The target, a tRNA-binding protein from Commensalibacter (possibly a single domain of it), has the sequence: MANPSPSFSFDIRAGTIIDATANSSLGSYLLKVNFGSIIGIRTCVLHTAPHIRAESLLEKHVCAIINFPEYKKNIKTLNTILLCMPDTHGHYVPIQPDHCIPNGGSLFS

The starting binder, a 126-residue nanobody, has the sequence: EVQLVESGGGLVQPGGSLRLSCAASGRTISDYATAWFRQAPGQEREFVAGILPGSTYPLYADSVRGRFTNSRDNSKNTLYLQMNSLRAEDTAVYYCAASGPFFVPELDDPDDYDYWGQGTLVTVSS

Predicted starting complex, target first:
């Protein structure tokens, strides 16, 4: 007996941070991430350490869910969630590919 | 489902101390963002202190940093706010809050939290 409902799966893509703007004194940034010409540039939130400078975030390769259910942040509607893990101090660190991955590259297993 | 109950509020003189507690039930709060907010009459809720999911490092509003200590006891599923060197402007109803599952909030945005306690009144008389 199978009763399939509409399934939702996260679409996880590689991208490159091209802009970072401080969002609060609590160490959050609004990032613009380039996911290639088809997906385009998306806005994400990064919660990180207050001492991390915006310049150090530029050009980092990151992974994100690009089809997250829509949510609002700073009057913008967003659907992209950066994949992060807390470090030993509880500051979030973006997950990065080991090697250069083209922007928009898909996650496969 | 998380249910939150604050306690420990009261009347205190300036320079005094209070310890607030927020007992959580239903779910383990260590996997959720948790925060303390406060609201004075006629004001919007103001962030006081919070901890992101998976973190053990509290973050504080500038107005309370160095005076307040936020902590979490996971074995008791309870949040604590130790308030020292209290000032008249600390007078407010204090609320604990928790985010919903699978969401990492902006810590200082009350709209990002789904679960709220009823509040406990702290009065600092000068």
């Amino acid at each position: 007996m199978a009763n399939p409902s509409p399934s939702f799966s996260f679409d996880i893509r590689a991208g490159t941070i091209i802009d970072a703007t401080a969002n609060s004194s609590l160490g959050s940034y609004l990032l613009k991430v380039n996911f290639g010409s088809i997906i385009g540039i998306r806005t994400c939130v990064l919660h990180t350490a207050p001492h991390i400078r915006a310049e150090s975030l530029l050009e980092k390769h990151v992974c994100a869910i690009i089809n997250f259910p829509e949510y609002k942040k700073n009057i913008k509607t967003l659907n992209t969630i950066l994949l992060c893990m807390p470090d030993t101090h509880g500051h979030y660190v973006p997950i990065q590919p080991d090697h250069c991955i083209p922007n928009g590259g898909s996650l496969f297993s | 489902e998380v249910q939150l109950v604050e306690s420990g509020g009261g009347l205190v003189q300036p320079g005094g101390s209070l310890r607030l507690s927020c007992a959580a039930s239903g779910r383990t709060i260590s996997d959720y963002a948790t925060a303390w907010f406060r609201q004075a009459p006629g004001q919007e809720r103001e962030f006081v202190a919070g901890i992101l999911p998976g973190s053990t490092y509290p973050l504080y509003a500038d107005s309370v940093r160095g005076r307040f200590t936020n902590s979490r006891d996971n074995s008791k599923n309870t949040l604590y706010l130790q308030m020292n060197s209290l000032r008249a402007e600390d007078t407010a109803v204090y609320y604990c809050a928790a985010s919903g599952p699978f969401f990492v909030p902006e810590l200082d945005d009350p709209d990002d939290y789904d679960y709220w306690g009823q509040g406990t009144l702290v009065t600092v008389s000068s």

The site of interest combines target strand residues, including V45, H47, K73, K76, L78 and G90 to Y92, with loop residues such as N23 to L26, T88 and H89. Residues are numbered sequentially along each chain, not by an antibody scheme. All structures and binding effects here are inferred by computation, not observed in experiments.

Each variant is made from the incumbent, the best design so far, and compared with it. The first incumbent is the starting nanobody, which cannot be placed reliably on the target.

## Variant 1: L59→N/V104→S

Judged against the incumbent, L59→N/V104→S confers no appreciable change in predicted binding. The swaps replace greasy side chains in the binder's CDR2 and CDR3 with small polar ones. Neither version settles into a trustworthy position, so there are no contacts to compare, and the incumbent stays.

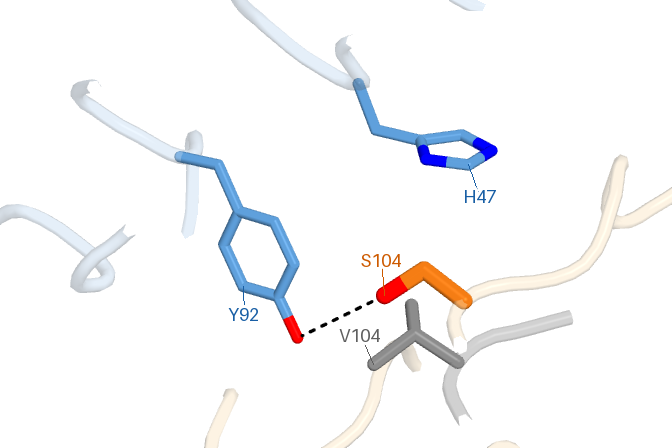
V104→S near target H47 and Y92, with the old side chain gray, the new one orange and target residues blue. Here and below, any dashes link polar atoms that lie close in one sampled model; only those that persist from model to model count as bonds in the text.

## Variant 2: Y57→T/V104→M

The pair Y57→T/V104→M pushes predicted binding downward. CDR2 loses an aromatic ring, while CDR3 trades a compact, branched side chain for a long, flexible one. With the placement still uncertain, contacts cannot explain the loss or assign it to either swap. Both are dropped.

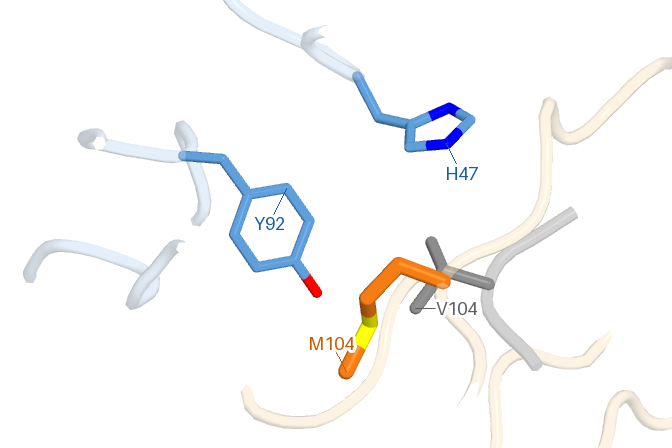
V104→M, with target H47 and Y92.

## Variant 3: E106→D

Applied to this binder, E106→D is predicted to be neutral. The CDR3 side chain shortens by one carbon but keeps its negative charge. The binder still lacks a dependable placement, and E106 remains.

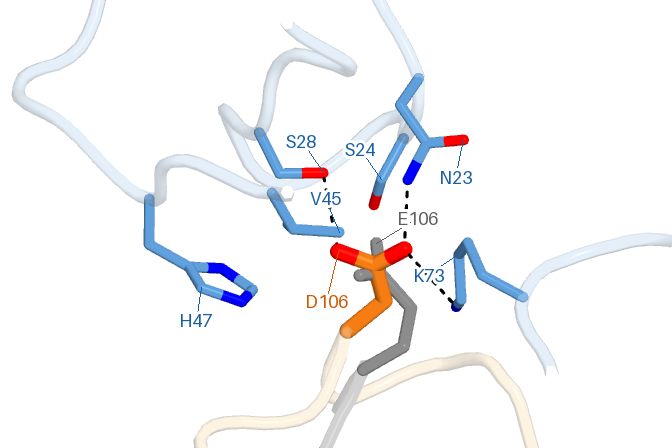
E106→D, with target residues including N23, S28, H47 and K73.

## Variant 4: L59→M

With L59→M, computed binding is preserved. Methionine resembles leucine in size and hydrophobicity, so this is a mild change to CDR2. No well-defined complex emerges, and the swap is not kept.

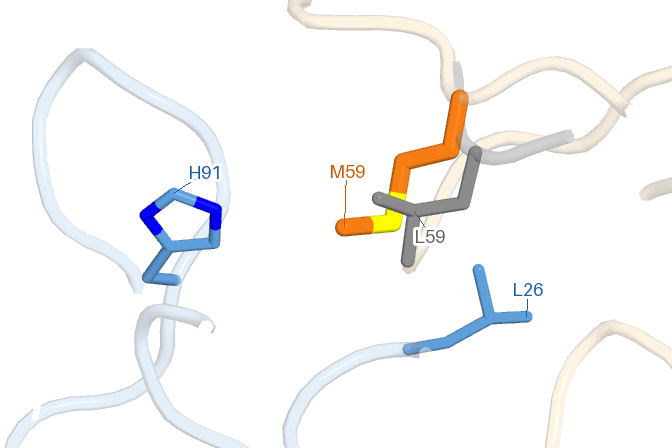
L59→M, with target L26 and H91.

## Variant 5: L107→N

As for L107→N, the binder is expected to end up binding worse. An amide replaces a hydrocarbon side chain of similar size in CDR3. Nonpolar surface may be useful here, although no reliable contacts are available to confirm it. L107 stays.

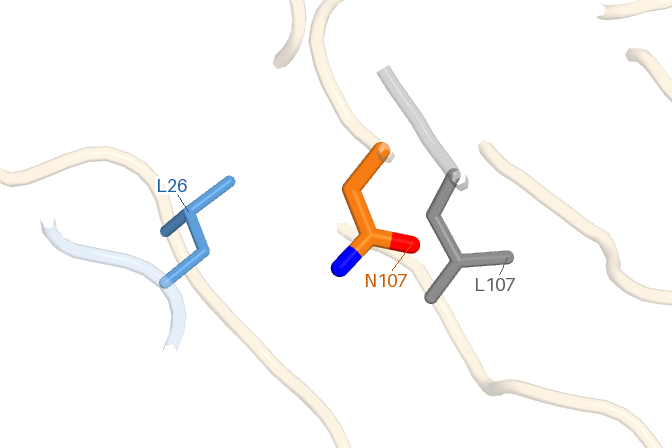
L107→N, with target L26.

## Variant 6: P53→I/Y57→W

The modelled effect of P53→I/Y57→W on binding is neutral. Removing proline frees the CDR2 backbone, and tryptophan offers a broader ring than tyrosine. Together they leave the binder's position unresolved, and neither is adopted.

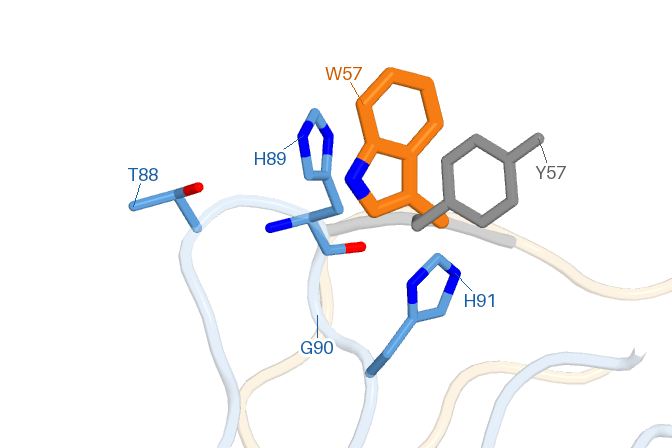
Y57→W, with target T88, H89, G90 and H91.

## Variant 7: S55→H/Y57→H

Set against the incumbent, S55→H/Y57→H makes no real difference to predicted binding. CDR2 gains two imidazole rings, each able to stack or form hydrogen bonds, but no convincing interface appears. The incumbent is unchanged.

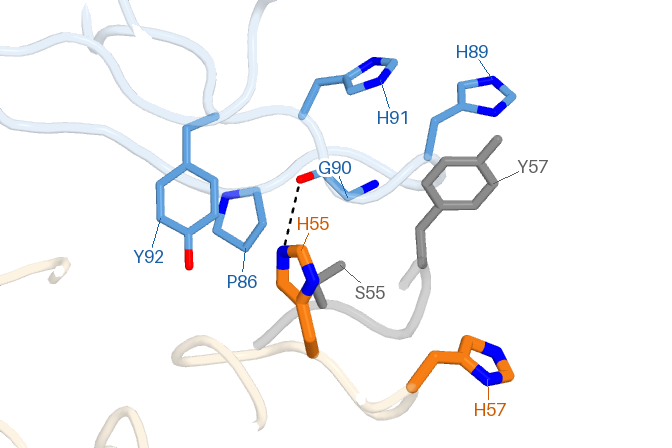
S55→H/Y57→H, with target P86, H89, G90, H91 and Y92.

## Variant 8: F102→P/V104→I

Basically, F102→P/V104→I moves predicted binding nowhere. One swap removes a ring from CDR3 and restricts its backbone, while the other adds a carbon to a branched side chain. The arrangement on the target remains doubtful, and both are set aside.

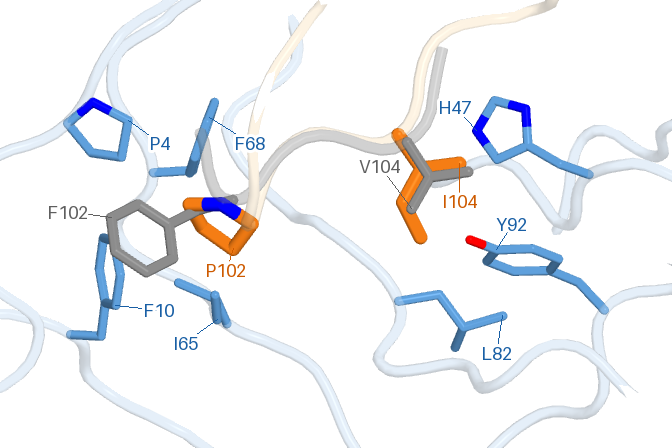
F102→P/V104→I, with the old binder laid onto the new pose and target residues including F10, H47, F68 and Y92.

## Variant 9: Y57→R

In this binder, Y57→R is predicted to be neutral for binding. A long, positively charged side chain replaces the CDR2 aromatic without giving the nanobody a definite footing. Y57 is retained, though a tie between two poorly placed designs says little about what the position prefers.

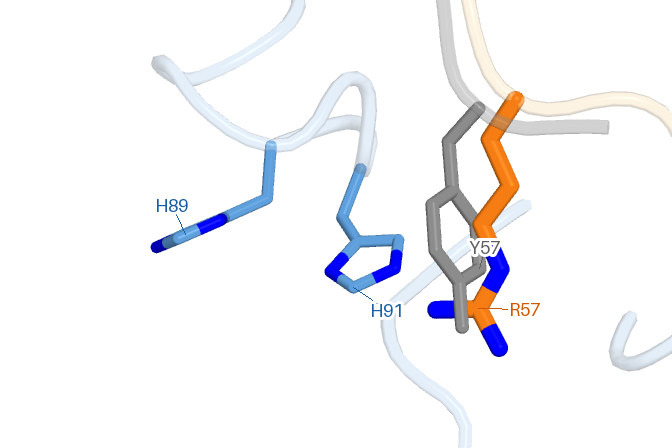
Y57→R, with target H89 and H91.

## Variant 10: F102→Y

Under F102→Y, expected binding holds level. The swap adds only a hydroxyl to a CDR3 ring, and no trustworthy contacts can be assigned before or after. The starting sequence remains the incumbent.

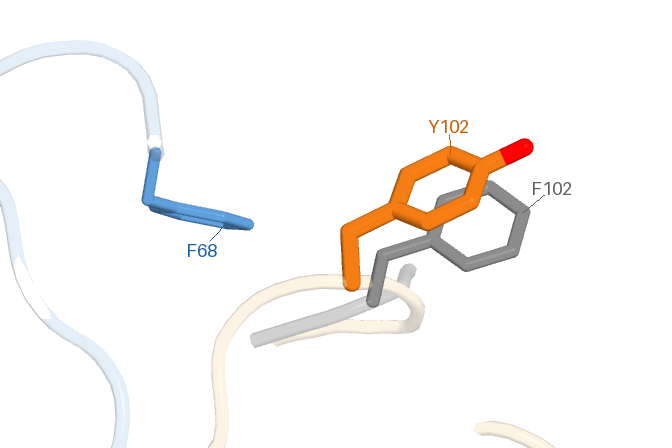
F102→Y, with target F68.

## Variant 11: S55→T/E106→R

As for S55→T/E106→R, the binder is predicted to end up binding far better. It now takes a defined position on the target. In CDR2, T55 rests against target P86 and G90. In CDR3, R106 lies along target N23 and forms a hydrogen bond with it.

The swap at 106 reverses the charge and replaces a hydrogen-bond acceptor with a long donor, which plausibly suits the amide of N23 on the target's loop. Because the swaps arrive together, this comparison cannot divide the credit. Both pass into the new incumbent.

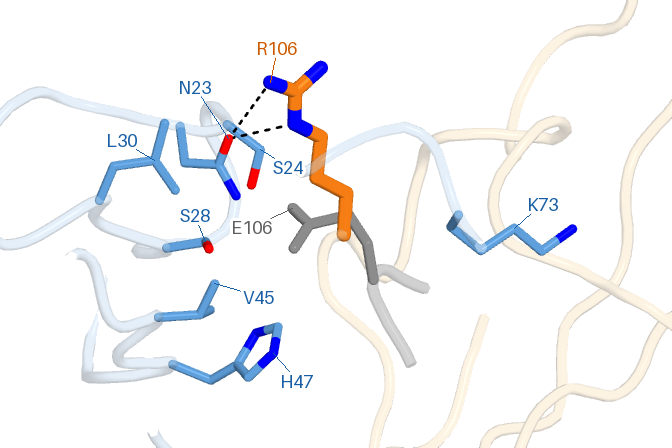
E106→R, with target residues including N23, S24, S28 and K73.

## Variant 12: P105→Y

The computed effect of P105→Y on binding is strongly favorable. In the binder's CDR3, P105 makes a main-chain hydrogen bond to target N23 and touches L78. Y105 keeps both contacts and also reaches target L30, V45 and K76.

Those three aliphatic residues and the hydrocarbon stem of the lysine offer a nonpolar surface, which a broad ring probably covers much better than proline can. Nearby binder residues gain contacts too: R106 bonds to the backbone of target N23, D109 forms a salt bridge with target K76, and D112 leans against the same lysine. The benefit may therefore include a better seating of the whole loop. This variant becomes the incumbent.

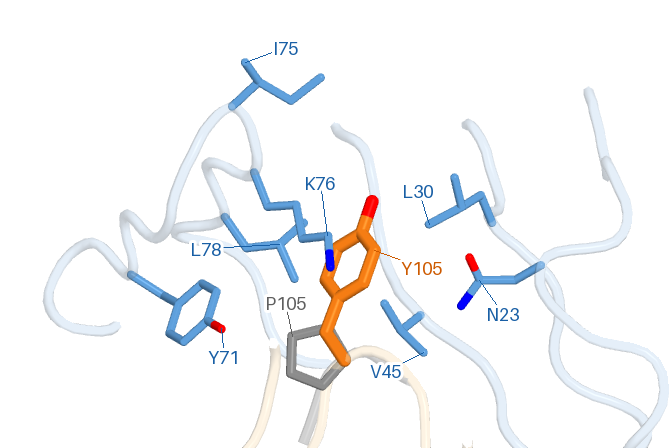
P105→Y, with target residues including N23, L30, V45, K76 and L78.

## Variant 13: T55→S

Relative to the incumbent, T55→S confers improved predicted binding. The swap restores the original CDR2 residue. T55 touches target P86, G90 and Y92, whereas S55 touches only P86, but binder L52 now meets target H91 and binder L59 meets G90.

Removing a methyl group seems to let neighboring side chains settle against the target strand, so a residue can make fewer contacts itself and still serve the interface better. The result also suggests that E106→R drove the gain in variant 11, although it was not tested alone in the starting sequence. S55 is carried forward.

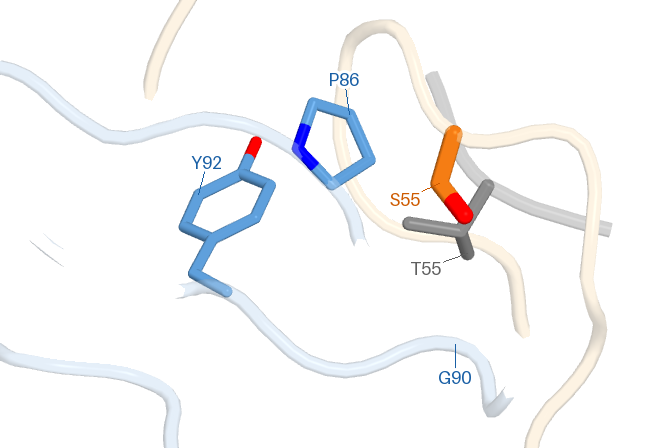
T55→S, with target P86, G90 and Y92.

## Variant 14: D111→Q

The swap D111→Q pushes predicted binding neither up nor down. In CDR3, D111 forms a hydrogen bond to target K73 through its own main chain. Q111 lacks that bond and only grazes target K73 and N74. Neither the bond nor the negative charge appears essential, and the incumbent keeps D111.

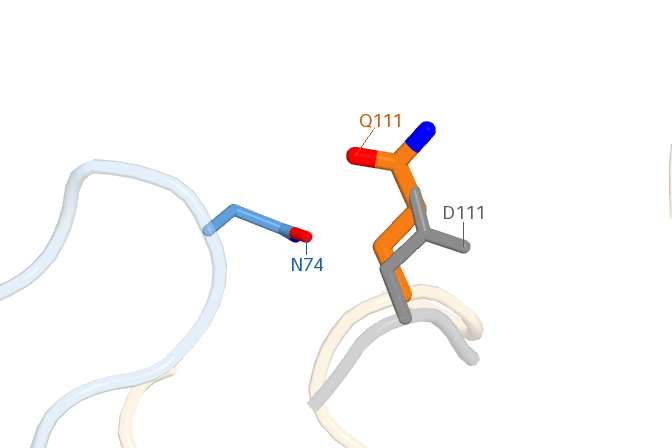
D111→Q, with target N74.

## Variant 15: D111→E

Applied to the incumbent, D111→E is expected to be neutral. Glutamate keeps the charge, yet like glutamine it gives up the main-chain bond to target K73 and merely brushes K73 and N74. Charged and uncharged replacements fare alike, suggesting a tolerant position at the interface's edge. D111 stays.

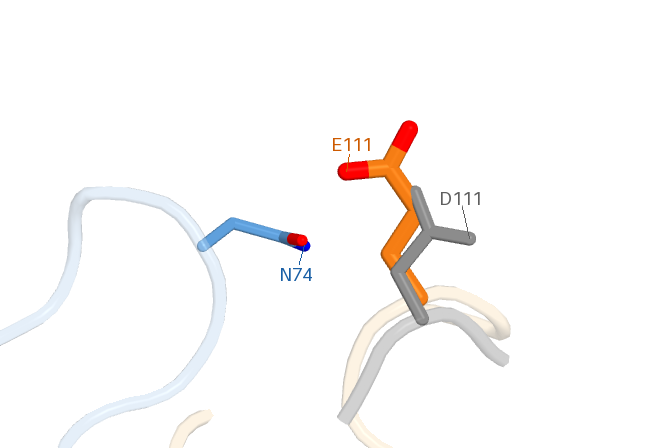
D111→E, with target N74.

## Variant 16: R106→N/D112→E

With R106→N/D112→E, modelled binding is greatly diminished. Binder R106 lies along target N23 and bonds to both its side chain and its backbone. The shorter N106 bonds to target N23 and S28, but loses the backbone bond and the close packing.

Binder D112 has a salt bridge with target K76, which E112 exchanges for a main-chain bond to K73. Elsewhere, binder D111 gains a main-chain bond to target N74, and binder L52 leaves target H91. The new bonds apparently do not make up for the lost contacts, but either swap could be responsible. Both are discarded.

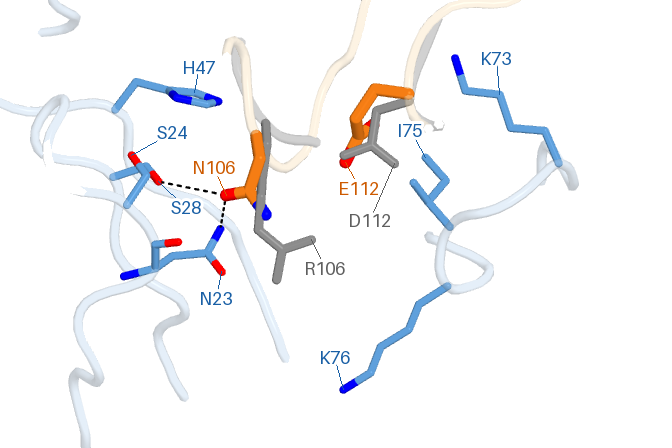
R106→N/D112→E, with target residues including N23, S28, K73 and K76.

## Variant 17: R106→L

As for R106→L, the binder is predicted to end up binding far worse. Leucine still lies against target N23 but cannot make arginine's hydrogen bonds. The swap also removes a positive charge close to target K76, yet any relief of repulsion is evidently too small to compensate.

CDR2 shifts as well. Binder L52, Y57 and L59 lose their contacts with target H91, T88 and G90 respectively, while S55 gains a bond to the G90 backbone and L59 reaches target L26. This single swap suggests that arginine's bonds to N23 help position the entire binder. R106 is retained.

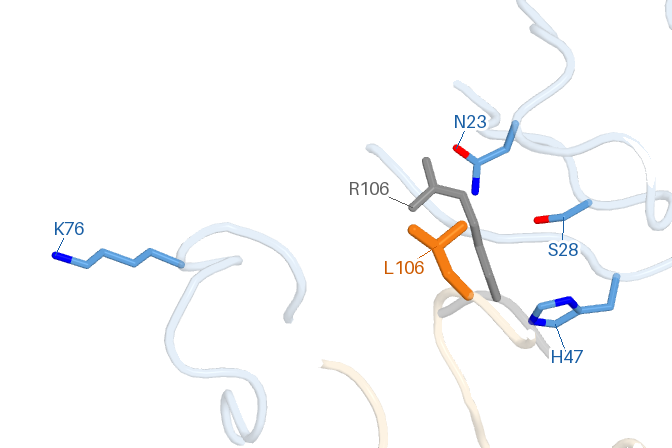
R106→L, with target N23, S28, H47 and K76.

## Variant 18: I29→L/D111→Q

The predicted effect of I29→L/D111→Q on binding is neutral. Neither isoleucine nor leucine at CDR1 position 29 keeps steady contact with the target. Binder Q111 again loses the main-chain bond to target K73 and only skims K73 and N74. Since D111→Q alone is also neutral, I29→L appears to add nothing, and the incumbent stands.

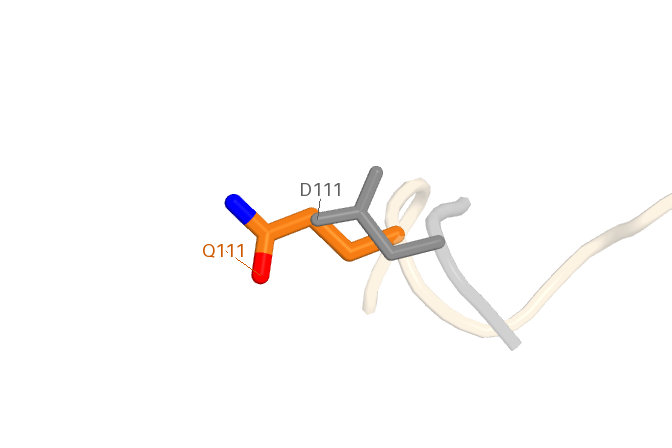
D111→Q, with no target residue close enough to be drawn.

## What the target wants

The best design is variant 13, which differs from the start only by P105→Y/E106→R. It has a confidently modelled interface and far better predicted binding. Its sequence is: EVQLVESGGGLVQPGGSLRLSCAASGRTISDYATAWFRQAPGQEREFVAGILPGSTYPLYADSVRGRFTNSRDNSKNTLYLQMNSLRAEDTAVYYCAASGPFFVYRLDDPDDYDYWGQGTLVTVSS

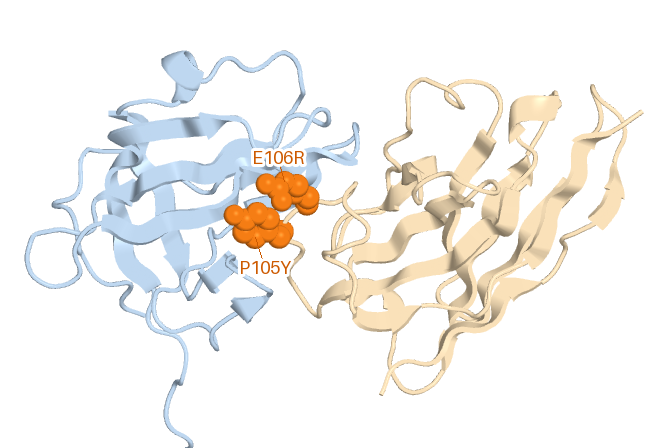
The whole final complex, with the target pale blue, the binder pale orange and the side chains that differ from the start as orange spheres.

The predictions favor an interface centered on CDR3. Binder position 105 suits a large aromatic side chain, with tyrosine covering target L30, V45, Y71, K76 and L78. Position 106 suits arginine, a long donor that reaches both the side chain and the backbone of target N23. Beside them, binder F103 rests on target V45, Y71, L78 and I81, and the V104 main chain bonds to target H47. Binder L107, D108 and framework F47 gather around target L26, which may explain the preference for leucine over asparagine at 107.

The modelled complex also pairs acidic binder residues with target lysines: D109 and D112 with K76, and D114 with K73. None of these is tested by a swap of its own. CDR2 adds a second patch, with L52, S55, Y57 and L59 against the target stretch from P86 to Y92 and the P53 main chain bonded to Y92. Here the predictions favor a small serine at 55 over threonine.

Binder positions 29 and 111 tolerate the swaps tried but offer no predicted gain. The changes to avoid, according to the predictions, are giving up the ring at 105, replacing R106 with leucine, putting a polar amide at 107 and adding bulk at 55, along with the pairs R106→N/D112→E and Y57→T/V104→M.